The binder covers a largely helical surface of a DUF3572 family protein from Ancylobacter, where aliphatic and aromatic side chains lie among charged ones. All structures and outcomes here are computed, and none rests on a binding measurement.

Target sequence: MLDPRPINRDRAEWIAIAVLGSIAKDPSRLERFLTVTGIAPRAVRVLADDERFLAGVVDYVAEDPALVAIILSELSLHPADLSMAQYALRKPKREEPSSNVVRLPIPPRRVK

Starting design, a four-helix minibinder of 76 residues: PNLSPRERRIARRFRRRYRGSGYSAEEIASFEGDISIEELRRDILEWALRKLRRLGSTDPENQRIYRILMRMYRSL

In silico complex, binder last:
């Protein structure tokens, strides 16, 4: 209850990354995430640097009250923290018409 | 893929969120290689810790989040 912080995009990003980590902590939680989202296991690391992916992760958790309760407890967060992160990440970081808007690696045609 | 109606809605919203990442849903589903859940859990937590360290922060709340993630990683 300690700190009624304003909207903070940096903190929202930290929360989203932590939420993904909390999903990954538990094997069943992670398997369910992959099943529901349809994401190939190796794609998670590639997508994780994308703000839209992180926003999706927060939305995924927010849609499941049981999962919300677990993750808030594990991360010692207030419900308002998760709501703030969800709201803050709805907005694109910033439109950059530069040639390098997305910093994902080349598609995963690694060991073939 | 026996998803409930609610889970299907969640999946659609999720895919909409990352569509602008430069990968199609088909491409994301076709990434090569089966990785064990145990290896993937470690991989994700290692990535998260590295990412947060690179971002850096003097905010005590962010530093607390980092320490919680470190404990999770150590518990794997």

The first mutant, L55M with E61D, is expected to make little difference and is set aside. In helix 3, methionine lies against target Glu13 and Trp14 as leucine does, and in helix 4 the shorter acid preserves the salt bridge to target Arg11.

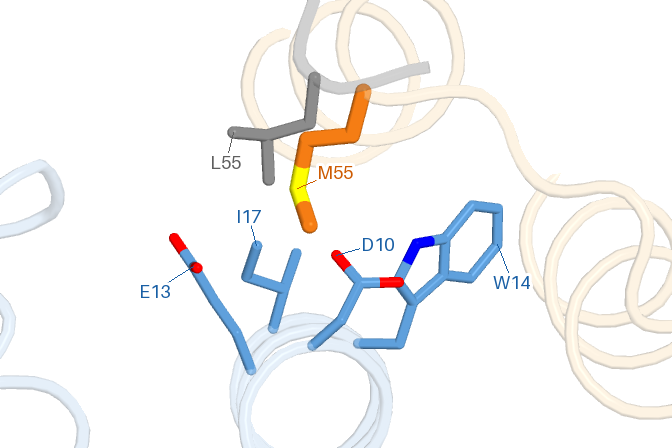
L55M near target Glu13 and Trp14, with the old side chain gray, the new one orange and target residues blue. Each close-up shows one of several predicted models, with close polar atoms joined by dashes; the discussion ignores those that don't recur across predictions.

Together, L3K, L45V and G56T are expected to hurt. Lys3 adds hydrogen bonds to the backbone of target Thr35 and Val36, Val45 reaches beyond target Gly21 to Ala24 and Lys25, and position 56 still only grazes the target. The cost may lie elsewhere, as binder Ile28 loses its backbone hydrogen bond to target Ala40.

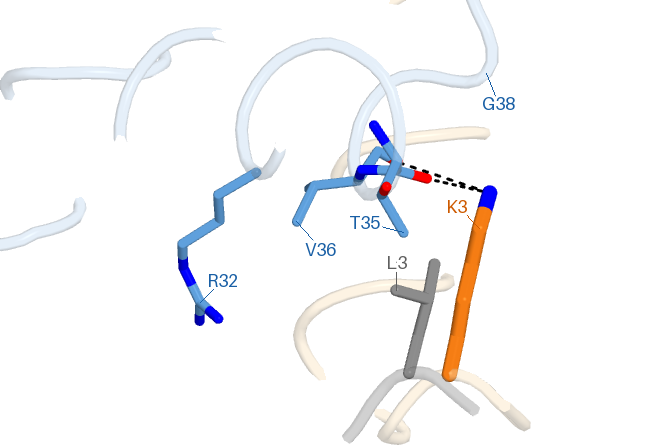
L3K beside target Thr35 and Val36.

R17K, E38K and I68L are expected to be neutral, so the starting design stands. Lys17 retains the salt bridge to target Asp59, Leu68 still meets target Leu75, and position 38 has little contact to lose.

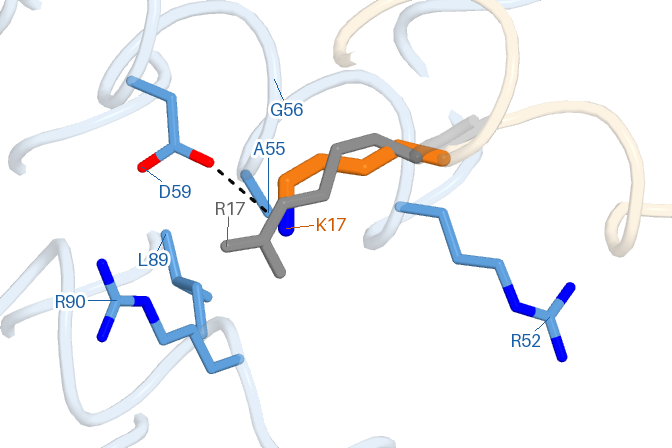
R17K with target Gly56, Asp59 and Arg90.

A11R with L40G is expected to help, and this mutant becomes the best design so far. Where alanine in helix 1 simply touches target Val36, arginine hydrogen-bonds to the backbone of Thr35 and Val36. Glycine in helix 3 gives up most of leucine's contact with target Leu30 and Pro41, so the arginine is the likelier source of the gain, though the pair does not separate them.

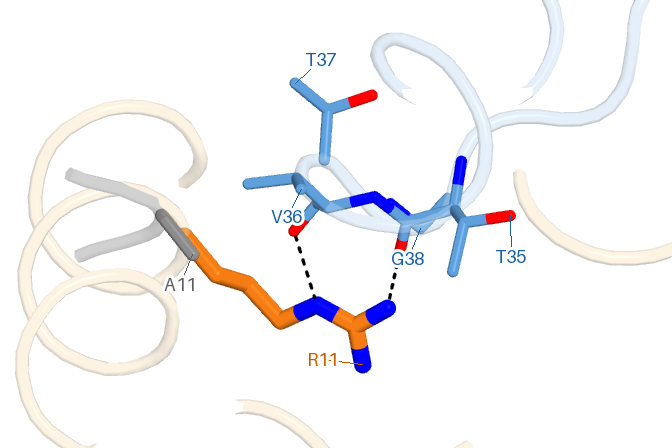
A11R against target Thr35, Val36 and Thr37.

G20E alone is also expected to help and is carried forward. This helix 1 position only brushes target Arg52 before and after, but neighboring binder Ser21 gains a hydrogen bond to it. An acid may suit the nearby positive charge.

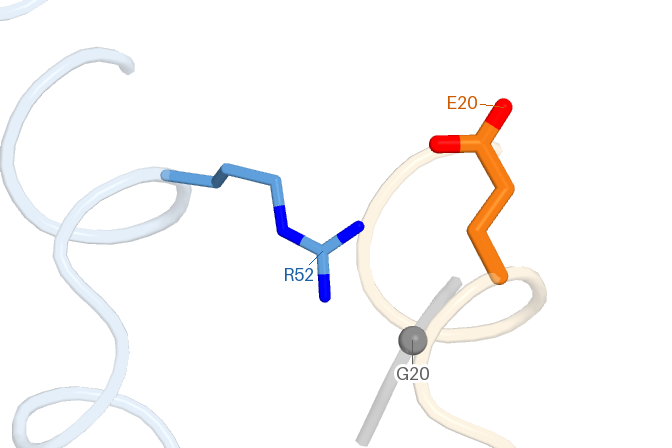
G20E near target Arg52.

Combining E7L, F14I and N62L is expected to hurt. Leu7 cannot keep glutamate's salt bridge to target Arg32, and Ile14 loses the ring's contacts with target Phe33 and Thr37 while gaining Ile39. Position 62 stays on target Trp14. Binder Arg11 also loses its hydrogen bonds, leaving several plausible causes.

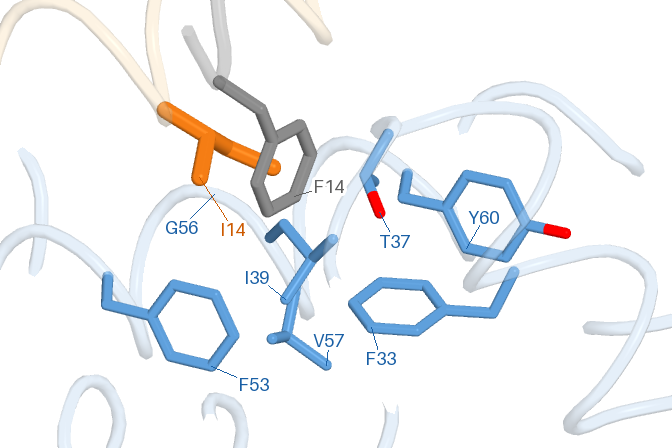
F14I among target Phe33, Thr37, Ile39 and Phe53.

The mutant carrying R64Q and L69Y in helix 4 is expected to hurt binding. Glutamine drops arginine's hydrogen bonds to the backbone of target Leu75 and Ser76. Tyrosine covers the same target residues as leucine, Ala18 and Gly21, and apparently offers no compensation.

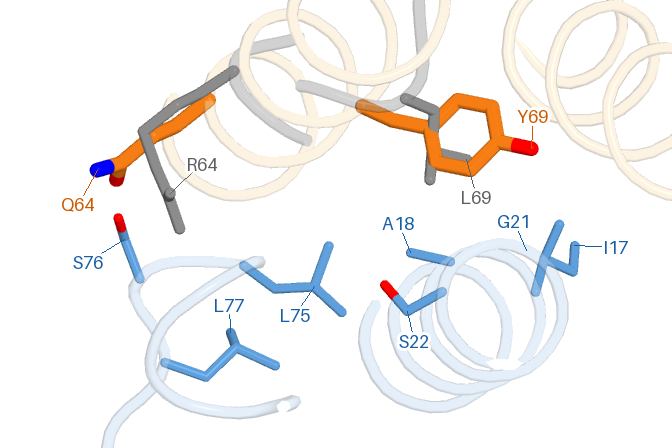
L69Y and R64Q with target Ala18, Gly21, Leu75 and Ser76.

Y23E and E27Q are likewise expected to hurt. The loop tyrosine rests on target Leu47, whereas glutamate, a poor partner for leucine, makes no lasting contact. Position 27 is off the interface in either form, which points tentatively to the lost ring.

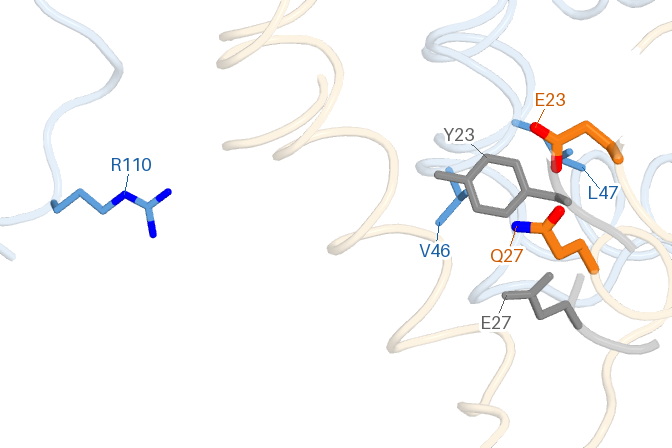
Y23E and E27Q with target Val46 and Leu47.

No real change is expected from N62D with L69I, and neither is kept. Asp62 stays on target Trp14, adding a backbone hydrogen bond there and a salt bridge to target Arg11. Ile69 holds target Ala18 but loses Gly21, so gains and losses may cancel.

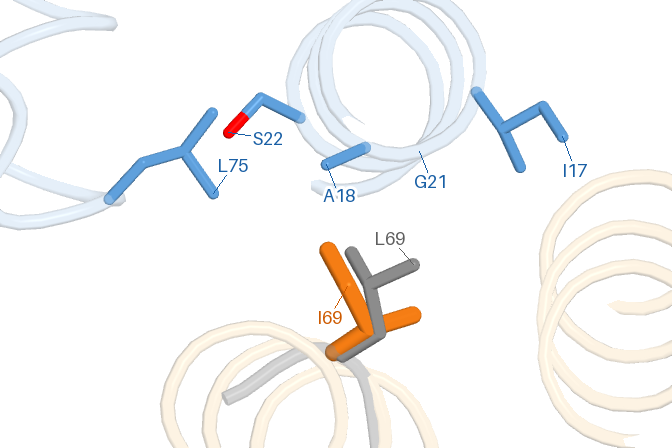
L69I beside target Ala18 and Gly21.

R11A, F14W and G40L are expected to hurt as a set. Trp14 extends the ring's contacts to target Ile39 and Val57, and Leu40 regains target Leu30 and Pro41, but Ala11 forfeits arginine's hydrogen bonds. The extra nonpolar contact does not appear to replace them.

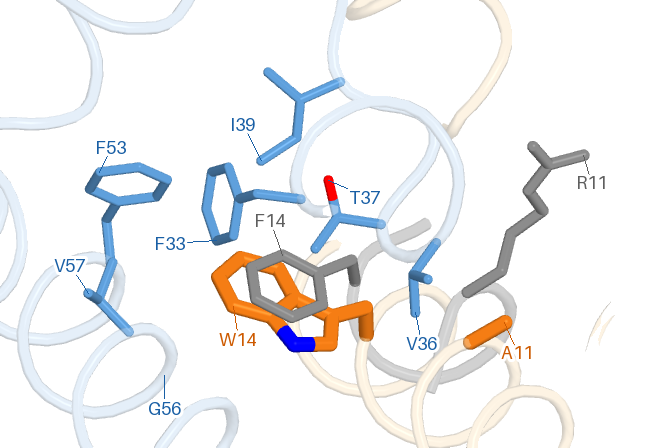
F14W and R11A with target Phe33, Val36 and Phe53.

Shrinking two helix 1 side chains through I10T and F14L is expected to hurt. Threonine keeps target Tyr60 but loses Val36. Leucine meets the same residues as phenylalanine, including target Phe33 and Phe53, though it may fill the space between them less well.

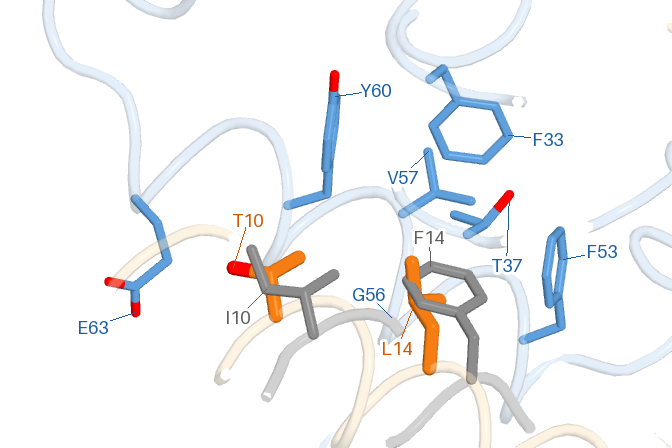
F14L and I10T with target Phe33, Phe53 and Tyr60.

On its own, R11A is expected to hurt. Alanine scarcely reaches target Val36, and the hydrogen bonds to the backbone of Thr35 and Val36 disappear. This isolates the value of binder Arg11, whose long, hydrogen-donating side chain probably suits exposed carbonyls at the end of a target helix.

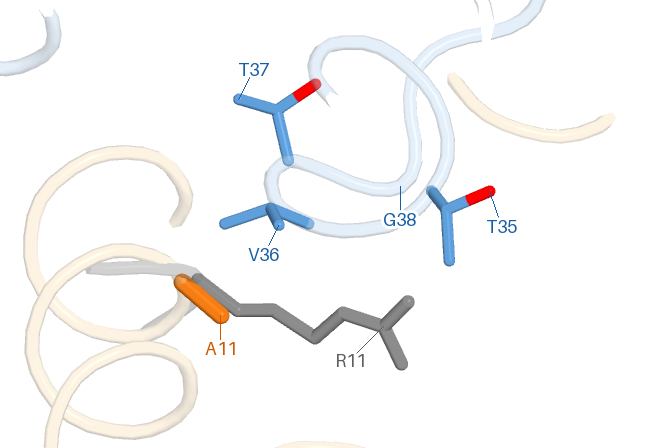
R11A beside target Thr35 and Val36.

The loop edit D34G is expected to leave binding much as it is and is not adopted. Glycine abandons aspartate's contacts with target Ala40, Pro41 and the Arg42 backbone. A new salt bridge from binder Glu32 to that arginine may compensate.

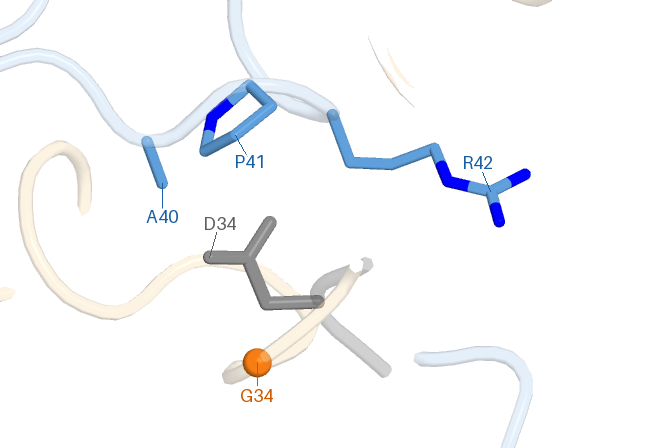
D34G near target Ala40, Pro41 and Arg42.

R17I, I28V and N62F are expected to help, and all three enter the best design so far. Binder Ile17 trades arginine's polar bonds, including the salt bridge to target Asp59, for packing against Arg52 and Phe53. Val28 in helix 2 loses target Ala43 and Leu47 but keeps Ile39 and the backbone bond to Ala40. Phe62 sets an aromatic ring against target Trp14 in place of an amide. Better nonpolar matching is plausible, but no single edit can be credited.

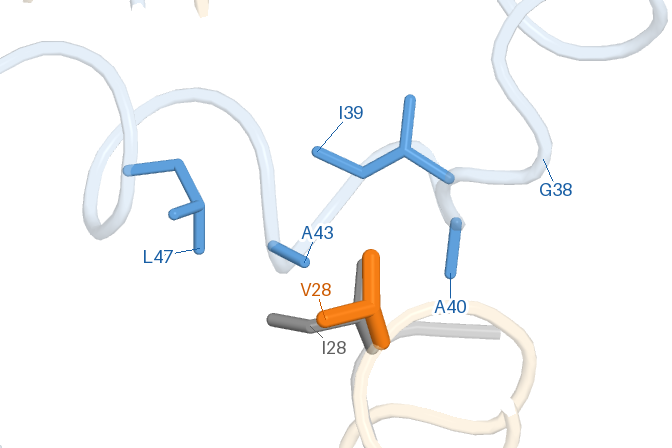
I28V with target Ile39, Ala40, Ala43 and Leu47.

The combination of G40F, W47H and E61R is expected to hurt severely. His47 keeps the hydrogen bond to target Asp49 but loses tryptophan's packing across target Ile17, Leu20, Arg45 and Ala48. Arg61 replaces an acid with a positive charge beside target Arg11. Either could contribute, and Phe40 brings no rescue despite new contacts with target Ala24, Leu30 and Val44.

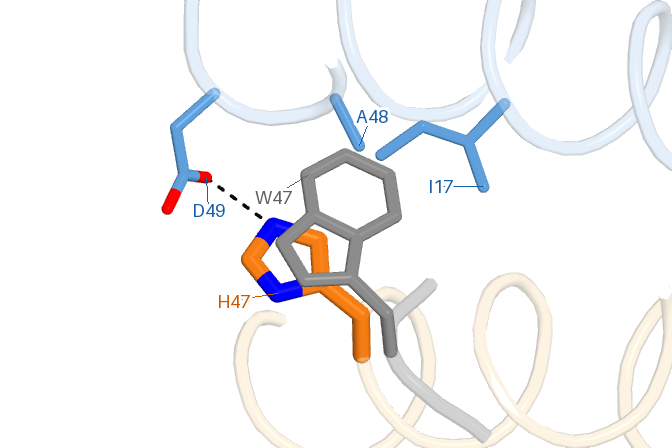
W47H near target Ile17, Ala48 and Asp49, with the old binder laid onto the new pose.

Little net effect is expected from R9Y, S21D and M72H, which are left behind. Tyr9 loses arginine's salt bridge to target Glu63, and His72 keeps target Lys25 but not Ser22. Asp21 pairs with target Arg52 yet puts a negative charge next to Asp50, serine's former hydrogen-bond partner.

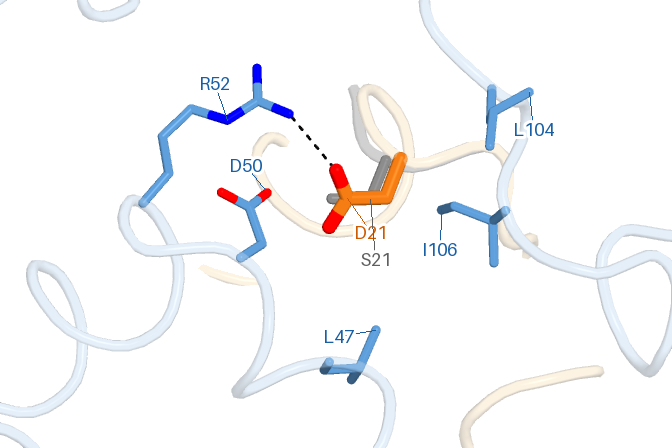
S21D with target Asp50 and Arg52.

A48W in helix 3 is expected to hurt. Alanine hardly reaches target Ile17, whereas tryptophan contacts target Ile17, Leu20, Val44 and Ala48. However, binder Ile44 loses target Leu20 and binder Trp47 loses target Ile17, suggesting that the new ring displaces its neighbors.

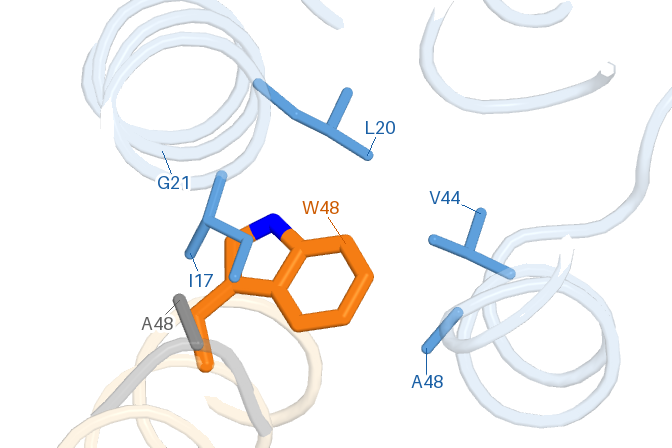
A48W among target Ile17, Leu20, Val44 and Ala48.

A48I with R64Q is expected neither to help nor to hurt and is not retained. Ile48 takes over target Ile17 and Leu20 from binder Trp47, while Gln64 loses the hydrogen bond to the backbone of target Leu75. The contacts do not explain why that loss is tolerated.

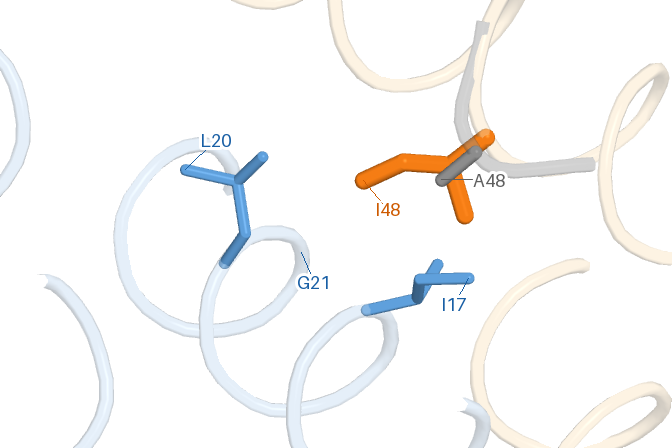
A48I beside target Ile17 and Leu20.

The best design overall carries A11R, R17I, G20E, I28V, L40G and N62F. It is predicted to be far better than the start, with a confidently modelled interface.

Final sequence: PNLSPRERRIRRRFRRIYRESGYSAEEVASFEGDISIEEGRRDILEWALRKLRRLGSTDPEFQRIYRILMRMYRSL

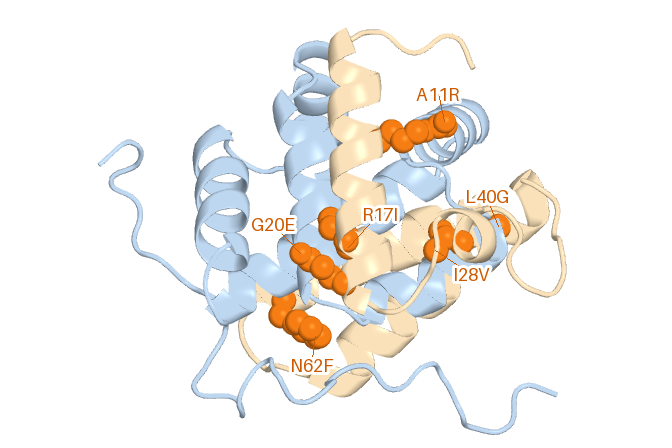
The final complex, with the target pale blue, the binder pale orange and side chains that differ from the start as orange spheres.

Against this target, the predictions favor broad nonpolar packing supported by hydrogen bonds to the target backbone. In binder helix 1, single edits support arginine at 11, reaching target Thr35 and Val36, and glutamate at 20, near target Arg52. Evidence from combined edits favors Ile10 and Phe14 on the patch around target Phe33, Val36 and Tyr60, isoleucine at 17 against target Phe53, and Tyr23 on target Leu47. Farther along the binder, it favors Trp47 across target Ile17 and Leu20, and Phe62 on target Trp14.

The predictions argue against tryptophan at binder position 48 and, less directly, against shrinking the aromatic side chains at 14, 23 and 47 or adding positive charge at 61, beside target Arg11. They give no reason to add bulk where it would displace contacts the binder already makes.